# Fitting a nanobody around an aspartate on an anti-sigma factor antagonist

An aspartate sits on a helix of this anti-sigma factor antagonist from Rhodospirillales, offering a negative charge amid greasy valines and leucines. That helix, with nearby strands and loops, forms the site for our nanobody. Structures and binding effects here all come from evaluating computer-built interfaces, and none is measured.

Target sequence, possibly one domain of the protein: MEKRGIQYRLADDGDHLTVALEGRLDFAAERQFQELLADLVVSRKRRVTFDLSGLSHIDSVGLGLLYIAREDLGKVNIALALLRPRETVLRMLELTETTKIFAITR

Starting nanobody: QVQLQESGGGLVQPGGSLRLSCAASGSISSFRATGWYRQPPGKQREWVATISRSGIIFYADSVKGRFAISRDNAKNTVYLQMNDLKPEDTAVYYCNARLGRDESWGQGTQVTVSS

The two are predicted to dock like this:
């Protein structure tokens, strides 16, 4: 049985927190992602990076979740960046011009 | 209004340990975050540790490896275990709780680390 939603691992490096996302960022991930976001908002970090290298899929709901994350973290002065989107995820970010909105490292 | 009350402060020698407690008048499982701040003599209040609703824990760099935050939801209490205490840990320690946009503070408990 395939995993549902999204999994993540945290790497805490002082003022910077890296969140490695794995799986699919779609409707099934919404609850888990919103819980993660609530934790990030209280983290006291200056920067958060979502490492997307383990993300196999993103759709319009997942894109919306990324925009919500950028907005919510921004309200508490946490900068959000994306790292290593691959294959279909990268293609989706490019087609929707999301690469022009987020700080992305390949 | 949520009421927060700290206890467990006192005088301790360098290298010693103390455990602070923060009792809440409401269910702490409903708070977005709870945590500890401290105000050293003559300095601004500074963040020490946070435990989120989901149980994720964050520490200030100055206390990592020496302090441990925990909670007991059944007792509506948050703890700060402070080990290997140093004179620079001397401060009034405040419990803090965040419920949405609202923030609540305890009255503070004095911790003094001195020979």
């Amino acid at each position: 049985m395939e995993k549902r939603g999204i999994q993540y691992r945290l790497a805490d490096d002082g003022d910077h927190l890296t969140v490695a996302l794995e799986g699919r960022l779609d409707f099934a991930a919404e609850r888990q992602f919103q819980e993660l976001l609530a934790d990030l908002v209280v983290s006291r970090k200056r920067r958060v990076t979502f490492d997307l290298s383990g993300l196999s899929h993103i759709d319009s709901v997942g894109l919306g979740l990324l925009y919500i994350a950028r907005e919510d973290l921004g309200k508490v002065n946490i900068a959000l960046a994306l790292l290593r989107p691959r294959e279909t995820v990268l293609r989706m970010l490019e087609l929707t011009e999301t690469t022009k909105i987020f700080a992305i490292t390949r | 209004q949520v009421q927060l009350q700290e206890s467990g402060g006192g005088l301790v020698q360098p290298g010693g340990s103390l455990r602070l407690s923060c009792a809440a008048s409401g269910s702490i499982s409903s708070f977005r975050a709870t945590g500890w701040y401290r105000q050293p003599p003559g300095k601004q209040r500074e963040w020490v540790a946070t435990i989120s609703r989901s149980g994720i824990i964050f520490y200030a760099d100055s206390v990592k490896g020496r302090f441990a935050i925990s909670r007991d939801n059944a007792k509506n209490t948050v703890y700060l275990q402070m080990n290997d205490l140093k004179p620079e840990d001397t401060a009034v320690y405040y419990c803090n709780a965040r419920l949405g946009r609202d923030e609540s503070w305890g009255q503070g408990t004095q911790v003094t680390v001195s020979s």

Numbering runs sequentially along each chain, without antibody conventions.

At the start, the nanobody's CDR2 loop meets the target's Asp39 and its surroundings, while CDR1 rests on Val42. In the framework, Tyr37 hydrogen-bonds to the target's Arg44, Trp47 lies against that arginine, and Lys64 forms a salt bridge with the target's Asp12. Each candidate makes its substitutions in the baseline, the best design so far.

## 1. I56N

Ile56, in the nanobody's CDR2, lies against the target's Leu10 and Asp39. Swapping it for asparagine leaves predicted binding about the same, so the baseline stays.

The new amide hydrogen-bonds to the target's Tyr8 and Asp39 and still touches Leu10. The nanobody's Arg32 also gains salt bridges to Glu35 and Asp39, plus contact with Ala38. These gains may only offset the loss of a hydrophobic side chain.

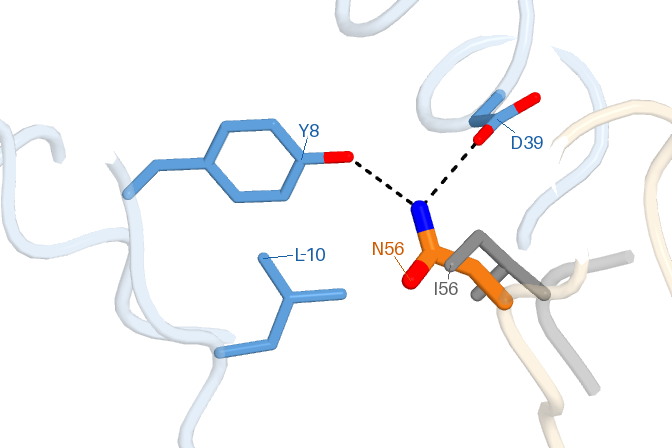
I56N beside the target's Tyr8, Leu10 and Asp39, with the old side chain gray, the new one orange and target residues blue. The close-ups each come from a single predicted structure, whose polar contacts are dashed; a bond that most other predictions lack is treated as absent in the text.

## 2. S52A

The nanobody's Ser52, also in CDR2, touches the target's Asp39 and hydrogen-bonds to it. Alanine here is predicted to diminish binding sharply.

No reliable placement emerges for the complex. With the loop as it stands, the serine hydroxyl may be needed to hold the carboxylate.

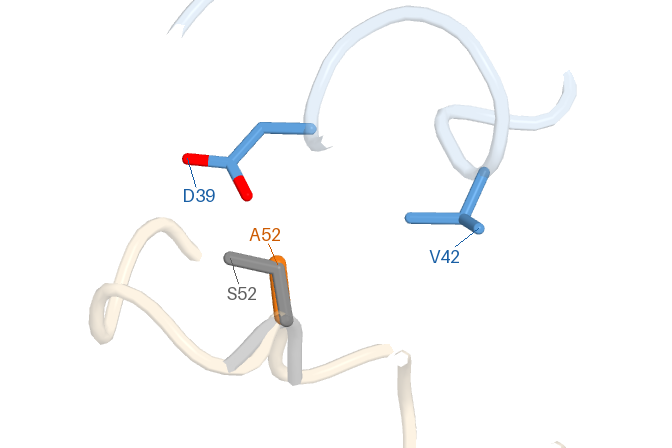
S52A near the target's Asp39 and Val42.

## 3. A33W and I56R

The nanobody's Ala33, in CDR1, rests on the target's Val42, while Ile56 covers Leu10 and Asp39. With tryptophan and arginine in their places, the candidate is expected to be a far weaker binder.

Its position on the target is uncertain. Both substitutions add bulk and could crowd the interface, but their effects cannot be separated.

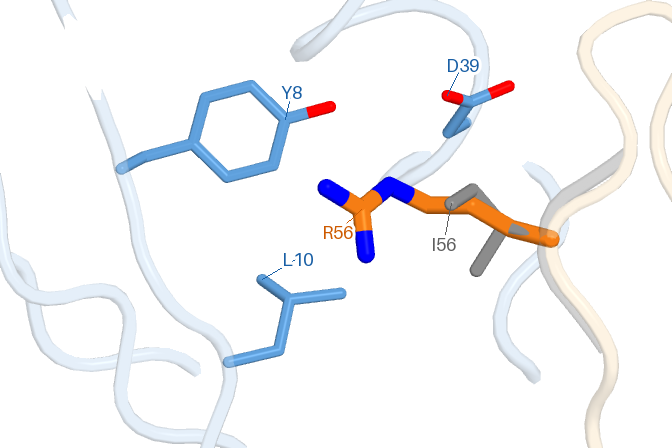
I56R, overlaid on the earlier design's complex, with the target's Tyr8, Leu10 and Asp39.

## 4. S54Q

Ser54 in CDR2 hydrogen-bonds to the target's Asp39. Replacing it with glutamine is predicted to diminish binding greatly.

The model finds no convincing arrangement. Glutamine can donate hydrogen bonds too, but its long, flexible arm may position the donor poorly.

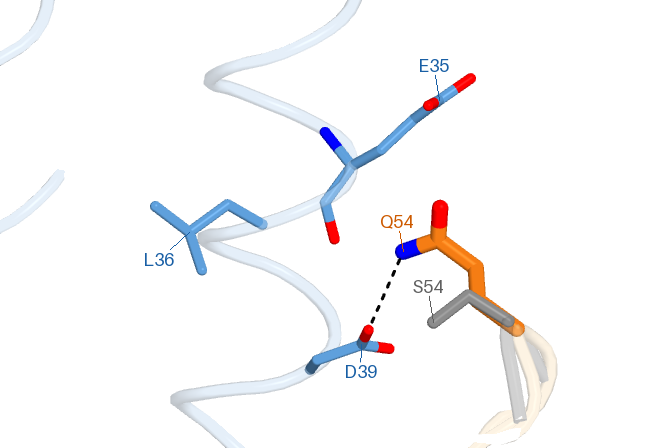
S54Q with the target's Glu35, Leu36 and Asp39.

## 5. R32Y

Arg32 in CDR1 leans on the target's Val42. The tyrosine version is expected to be a weaker binder.

Tyr32 makes no lasting contact with the target. Perhaps the rigid ring cannot reach where arginine's chain does, and the positive charge near an acidic helix is gone as well.

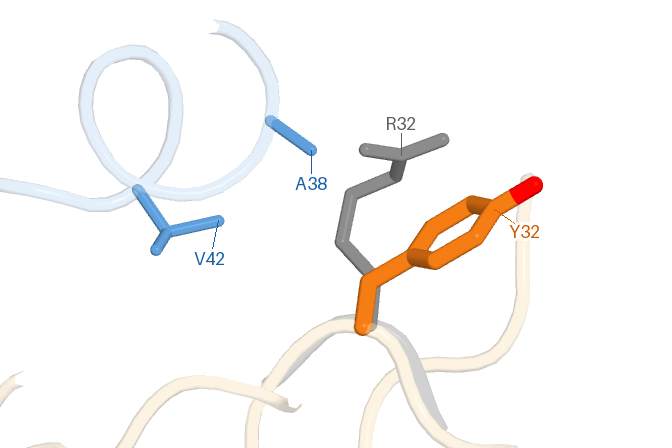
R32Y near the target's Ala38 and Val42.

## 6. S54A and F58P

This candidate changes two CDR2 residues: Ser54, bonded to the target's Asp39, and Phe58, which lies across Leu17, Ser43 and Lys45. Together, alanine and proline are predicted to diminish binding severely.

The complex cannot be placed with confidence. Alanine removes a hydroxyl, while proline removes an aromatic ring and constrains the backbone, so either could be responsible.

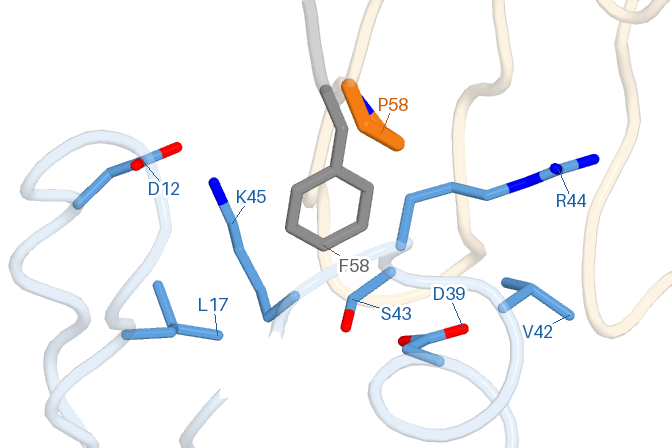
F58P among target residues including Leu17, Ser43 and Lys45.

## 7. S54H

Here Ser54, with its hydrogen bond to the target's Asp39, becomes histidine. The substitution is predicted to boost binding, and this candidate becomes the baseline.

His54 hydrogen-bonds to Asp39 through both side chain and backbone, bonds to the backbone of the target's Glu35, and nestles against both residues. The nanobody's Arg32 lets go of Val42. A compact, rigid ring probably presents its polar atoms to the helix better than glutamine does, while reaching farther than serine.

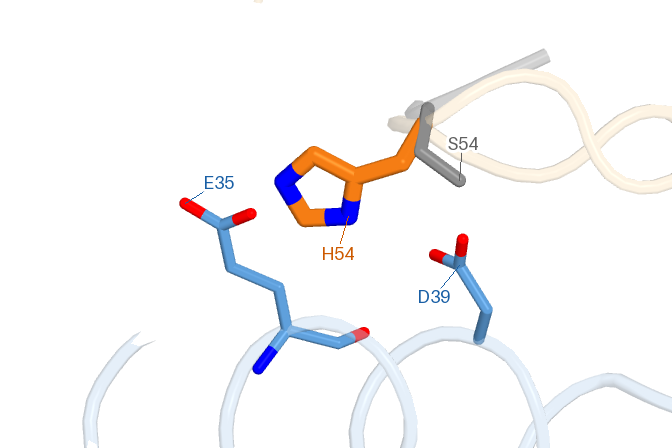
S54H alongside the target's Glu35 and Asp39.

## 8. R53S

Arg53 in CDR2 only grazes the target's Asp39. With serine there, the nanobody is expected to be a much weaker binder.

No dependable complex emerges, and so light a contact does not explain the drop. Positive charge near the acidic helix may matter, or the long side chain may support the loop.

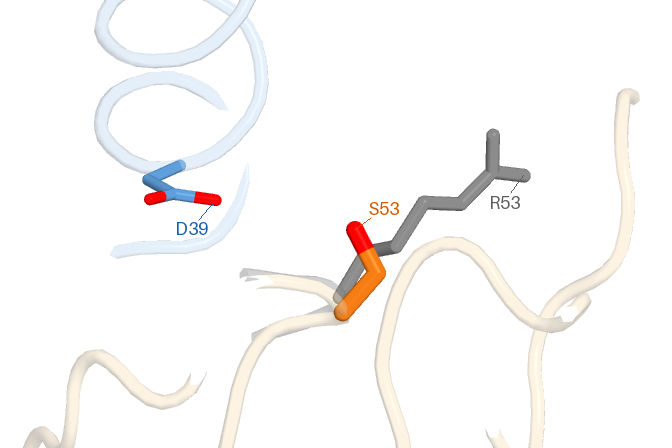
R53S near the target's Asp39.

## 9. I57L

Ile57 in CDR2 has no consistent partner on the target. Leucine is predicted to make little difference to binding, and is not kept.

It stays clear of the target too, although neighboring Phe58 loses touch with the target's Lys45. A conservative swap away from the interface seems to be tolerated.

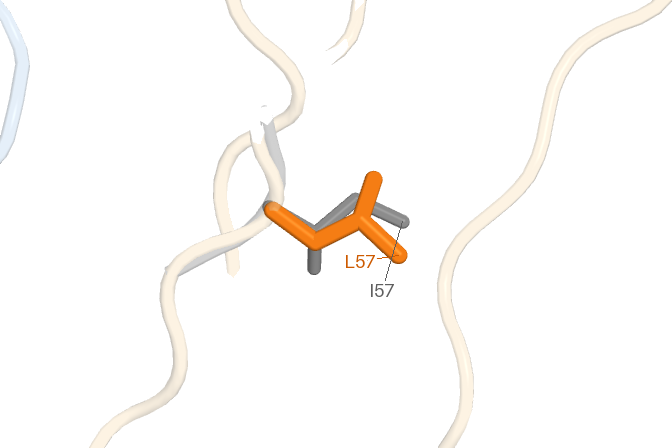
I57L, with no target residue close enough to draw.

## 10. I56N

Asparagine again replaces Ile56 against the target's Leu10 and Asp39, now with His54 present. This time the candidate is expected to be a weaker binder.

Asn56 touches Tyr8, Leu10 and Asp39 and hydrogen-bonds to the tyrosine and aspartate. The nanobody's Phe58 reaches Leu10 and Asp39, its Tyr59 backbone bonds to Lys45, and its Lys64 moves away from that like charge. These apparent gains do not explain the result, though burying an amide may cost more than they return.

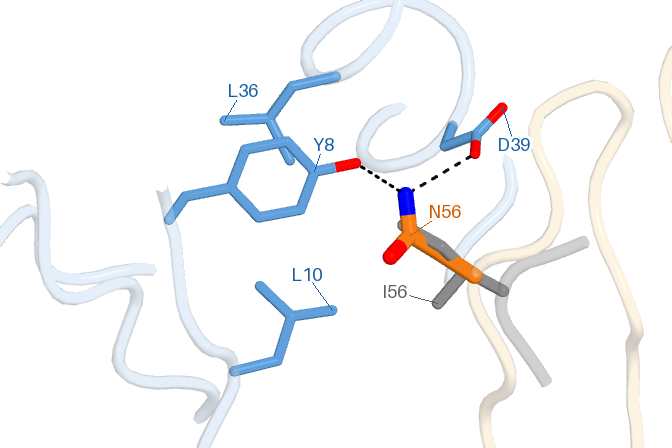
I56N with the target's Tyr8, Leu10, Leu36 and Asp39.

## 11. A33M

The nanobody's Ala33, resting on the target's Val42, becomes methionine. A steep fall in binding is predicted.

The model cannot settle on a complex. Since the tryptophan-containing candidate also fared badly, there is probably room here for little more than a methyl group.

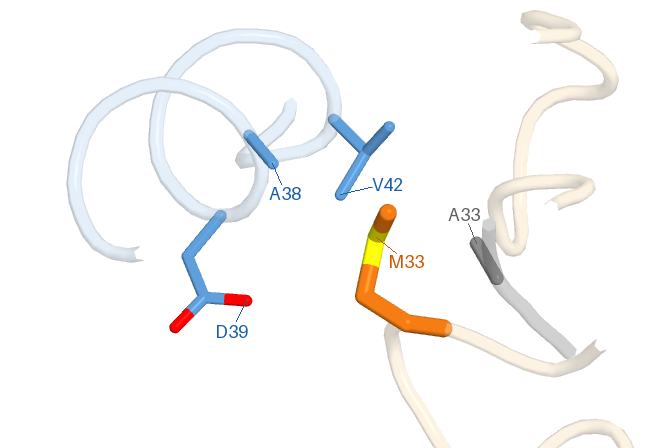
A33M facing the target's Ala38, Asp39 and Val42.

## 12. S52Y and I56F

The nanobody's Ser52 hydrogen-bonds to the target's Asp39, and Ile56 lies against Asp39 and Leu10. Making them tyrosine and phenylalanine is expected to give a far weaker binder.

The binding arrangement is unresolved. The rings may overfill the space around the aspartate, though neither can be blamed individually.

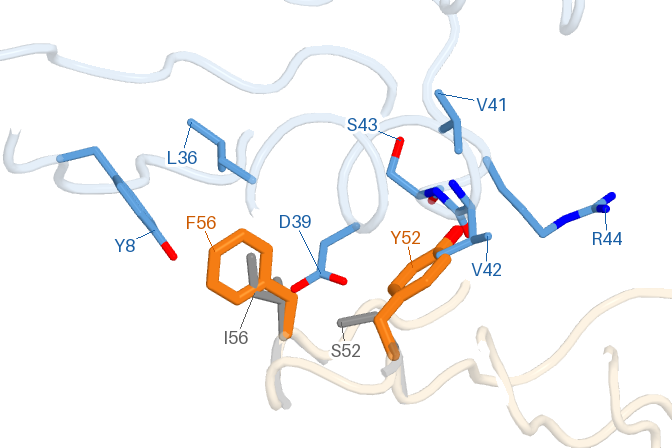
S52Y and I56F, overlaid on the earlier design's complex, with target residues including Tyr8, Asp39 and Val42.

## 13. I56V

Valine shortens the nanobody's Ile56, which spans the target's Leu10 and Asp39, by one carbon. The substitution is predicted to diminish binding markedly.

Val56 keeps Asp39 but no longer reaches Leu10. His54 loses its bond to the Glu35 backbone and its own backbone bond to Asp39, and Phe58 leaves Lys45. Reaching Leu10, which even asparagine manages, likely helps seat the whole loop.

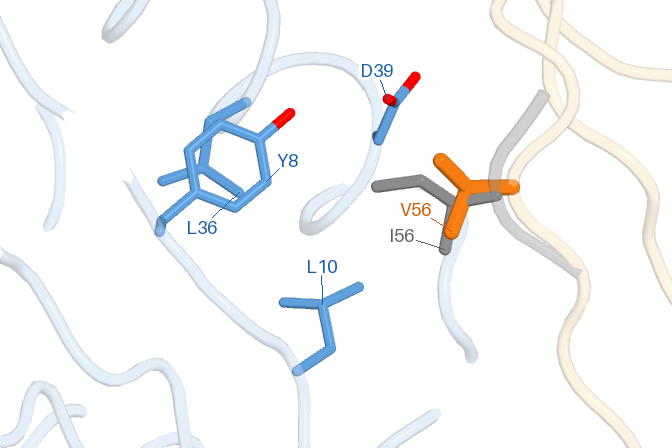
I56V beside the target's Tyr8, Leu10, Leu36 and Asp39.

## 14. F58Y

Tyrosine adds a hydroxyl to the nanobody's Phe58, which contacts the target's Leu17, Ser43 and Lys45. The result is expected to be a much weaker binder.

No trustworthy placement is found. The ring may sit too snugly to accept an extra polar group, especially near the greasy leucine.

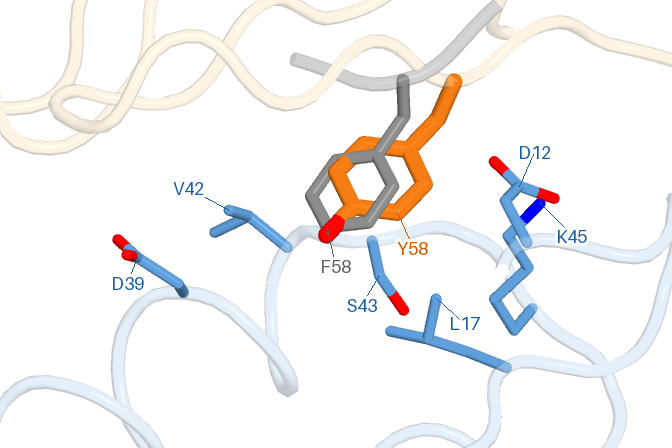
F58Y among target residues including Leu17, Ser43 and Lys45.

## 15. R53K and D102G

Arg53, which brushes the target's Asp39, becomes lysine, and Asp102 in CDR3, which has no stable target contact, becomes glycine. The pair is predicted to boost binding, and both enter the baseline.

Lys53 still only skims Asp39 and Gly102 stays off the target, so contacts offer no explanation. Lysine keeps the charge that serine lacked, and removing an aspartate might suit an acidic site, but neither substitution is tested alone.

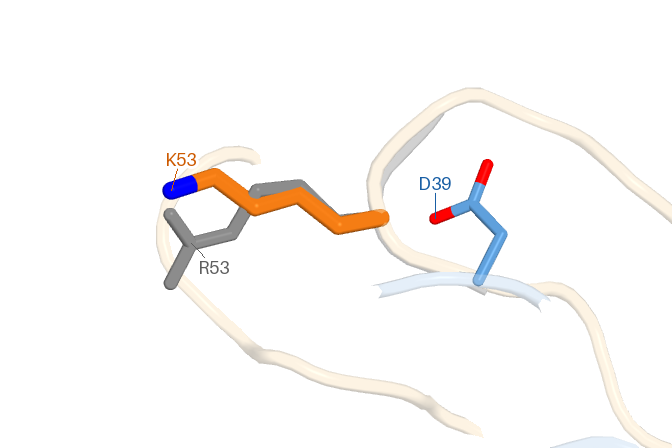
R53K near the target's Asp39.

## 16. I56N

In this baseline, the nanobody's Ile56 touches the target's Tyr8 as well as Leu10 and Asp39. Asparagine in its place is predicted to diminish binding.

Asn56 again hydrogen-bonds to Tyr8 and Asp39 and touches Leu10. The nanobody's Phe58 gains Leu10, and Lys64 settles against Asp12, bonding to its backbone. Added hydrogen bonds appear at best to match isoleucine's hydrophobic fit.

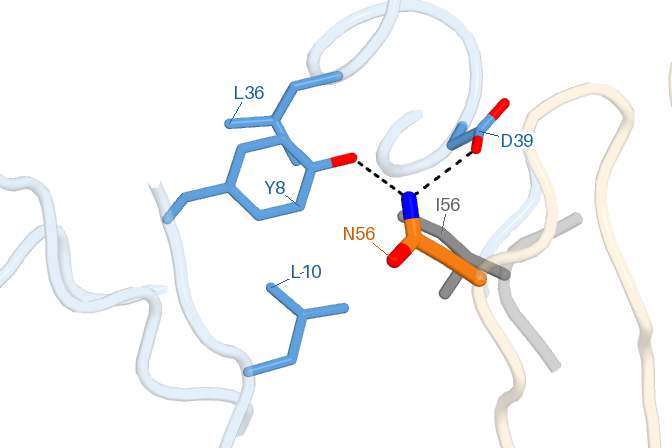
I56N surrounded by the target's Tyr8, Leu10, Leu36 and Asp39.

## 17. S52A

Ser52, still hydrogen-bonded to the target's Asp39, becomes alanine in a loop that now carries Lys53 and His54. This candidate is expected to be a stronger binder and becomes the baseline.

Ala52 rests against Asp39, and the backbones of the nanobody's Gly55 and Ile56 now hydrogen-bond to the aspartate, while Phe58 loses Leu17. Dropping the hydroxyl may let the carboxylate settle into the loop. The same substitution was very costly in candidate 2, so perhaps His54 supplies the hold that serine once had to provide.

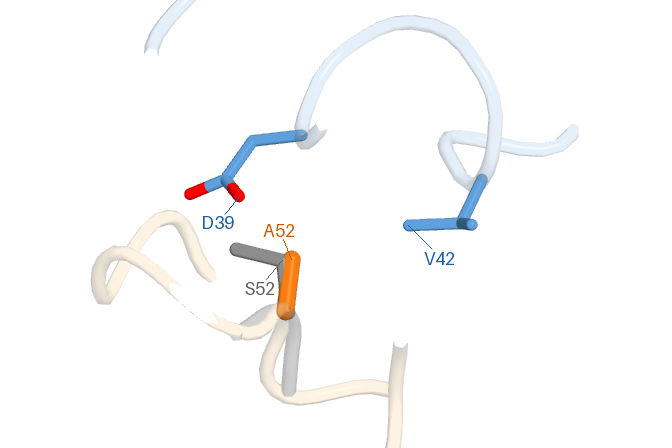
S52A beside the target's Asp39 and Val42.

## What this target wants

The best design carries S52A, R53K, S54H and D102G. It is expected to be a far stronger binder than the start, and its interface is modelled with confidence.

Final nanobody: QVQLQESGGGLVQPGGSLRLSCAASGSISSFRATGWYRQPPGKQREWVATIAKHGIIFYADSVKGRFAISRDNAKNTVYLQMNDLKPEDTAVYYCNARLGRGESWGQGTQVTVSS

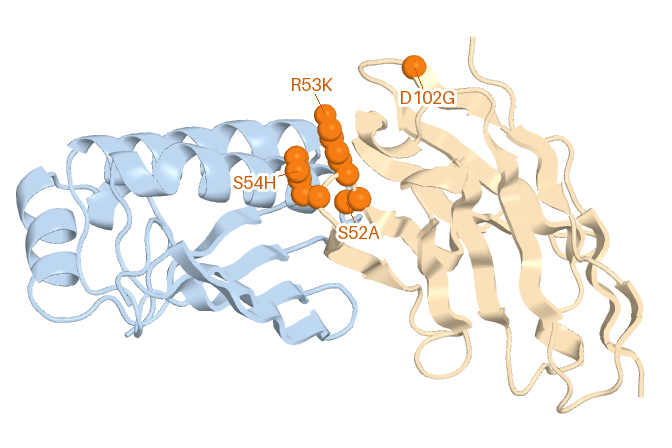
The final complex, with the target pale blue, the nanobody pale orange and side chains that differ from the start as orange spheres.

Above all, the predictions favor a CDR2 loop that cradles the target's Asp39 with backbone hydrogen bonds from positions 53 through 56. Histidine at 54 adds its side chain and links to Glu35. Position 53 does well with a long, positive residue. Position 52 favors a small one: serine in the starting loop, alanine once the other substitutions are present.

Around that center, the predictions favor isoleucine at 56 against the target's Tyr8 and Leu10, alanine at 33 against Val42, phenylalanine at 58 against Ser43, and arginine over tyrosine at 32. The framework's Tyr37 and Trp47 hold the target's Arg44, and Lys64 pairs with Asp12, though these positions were never varied.

The predictions argue against bulk at 33, serine at 53, glutamine at 54, a shorter or polar side chain at 56, a hydroxyl on the ring at 58, and aromatic rings at 52 and 56 together.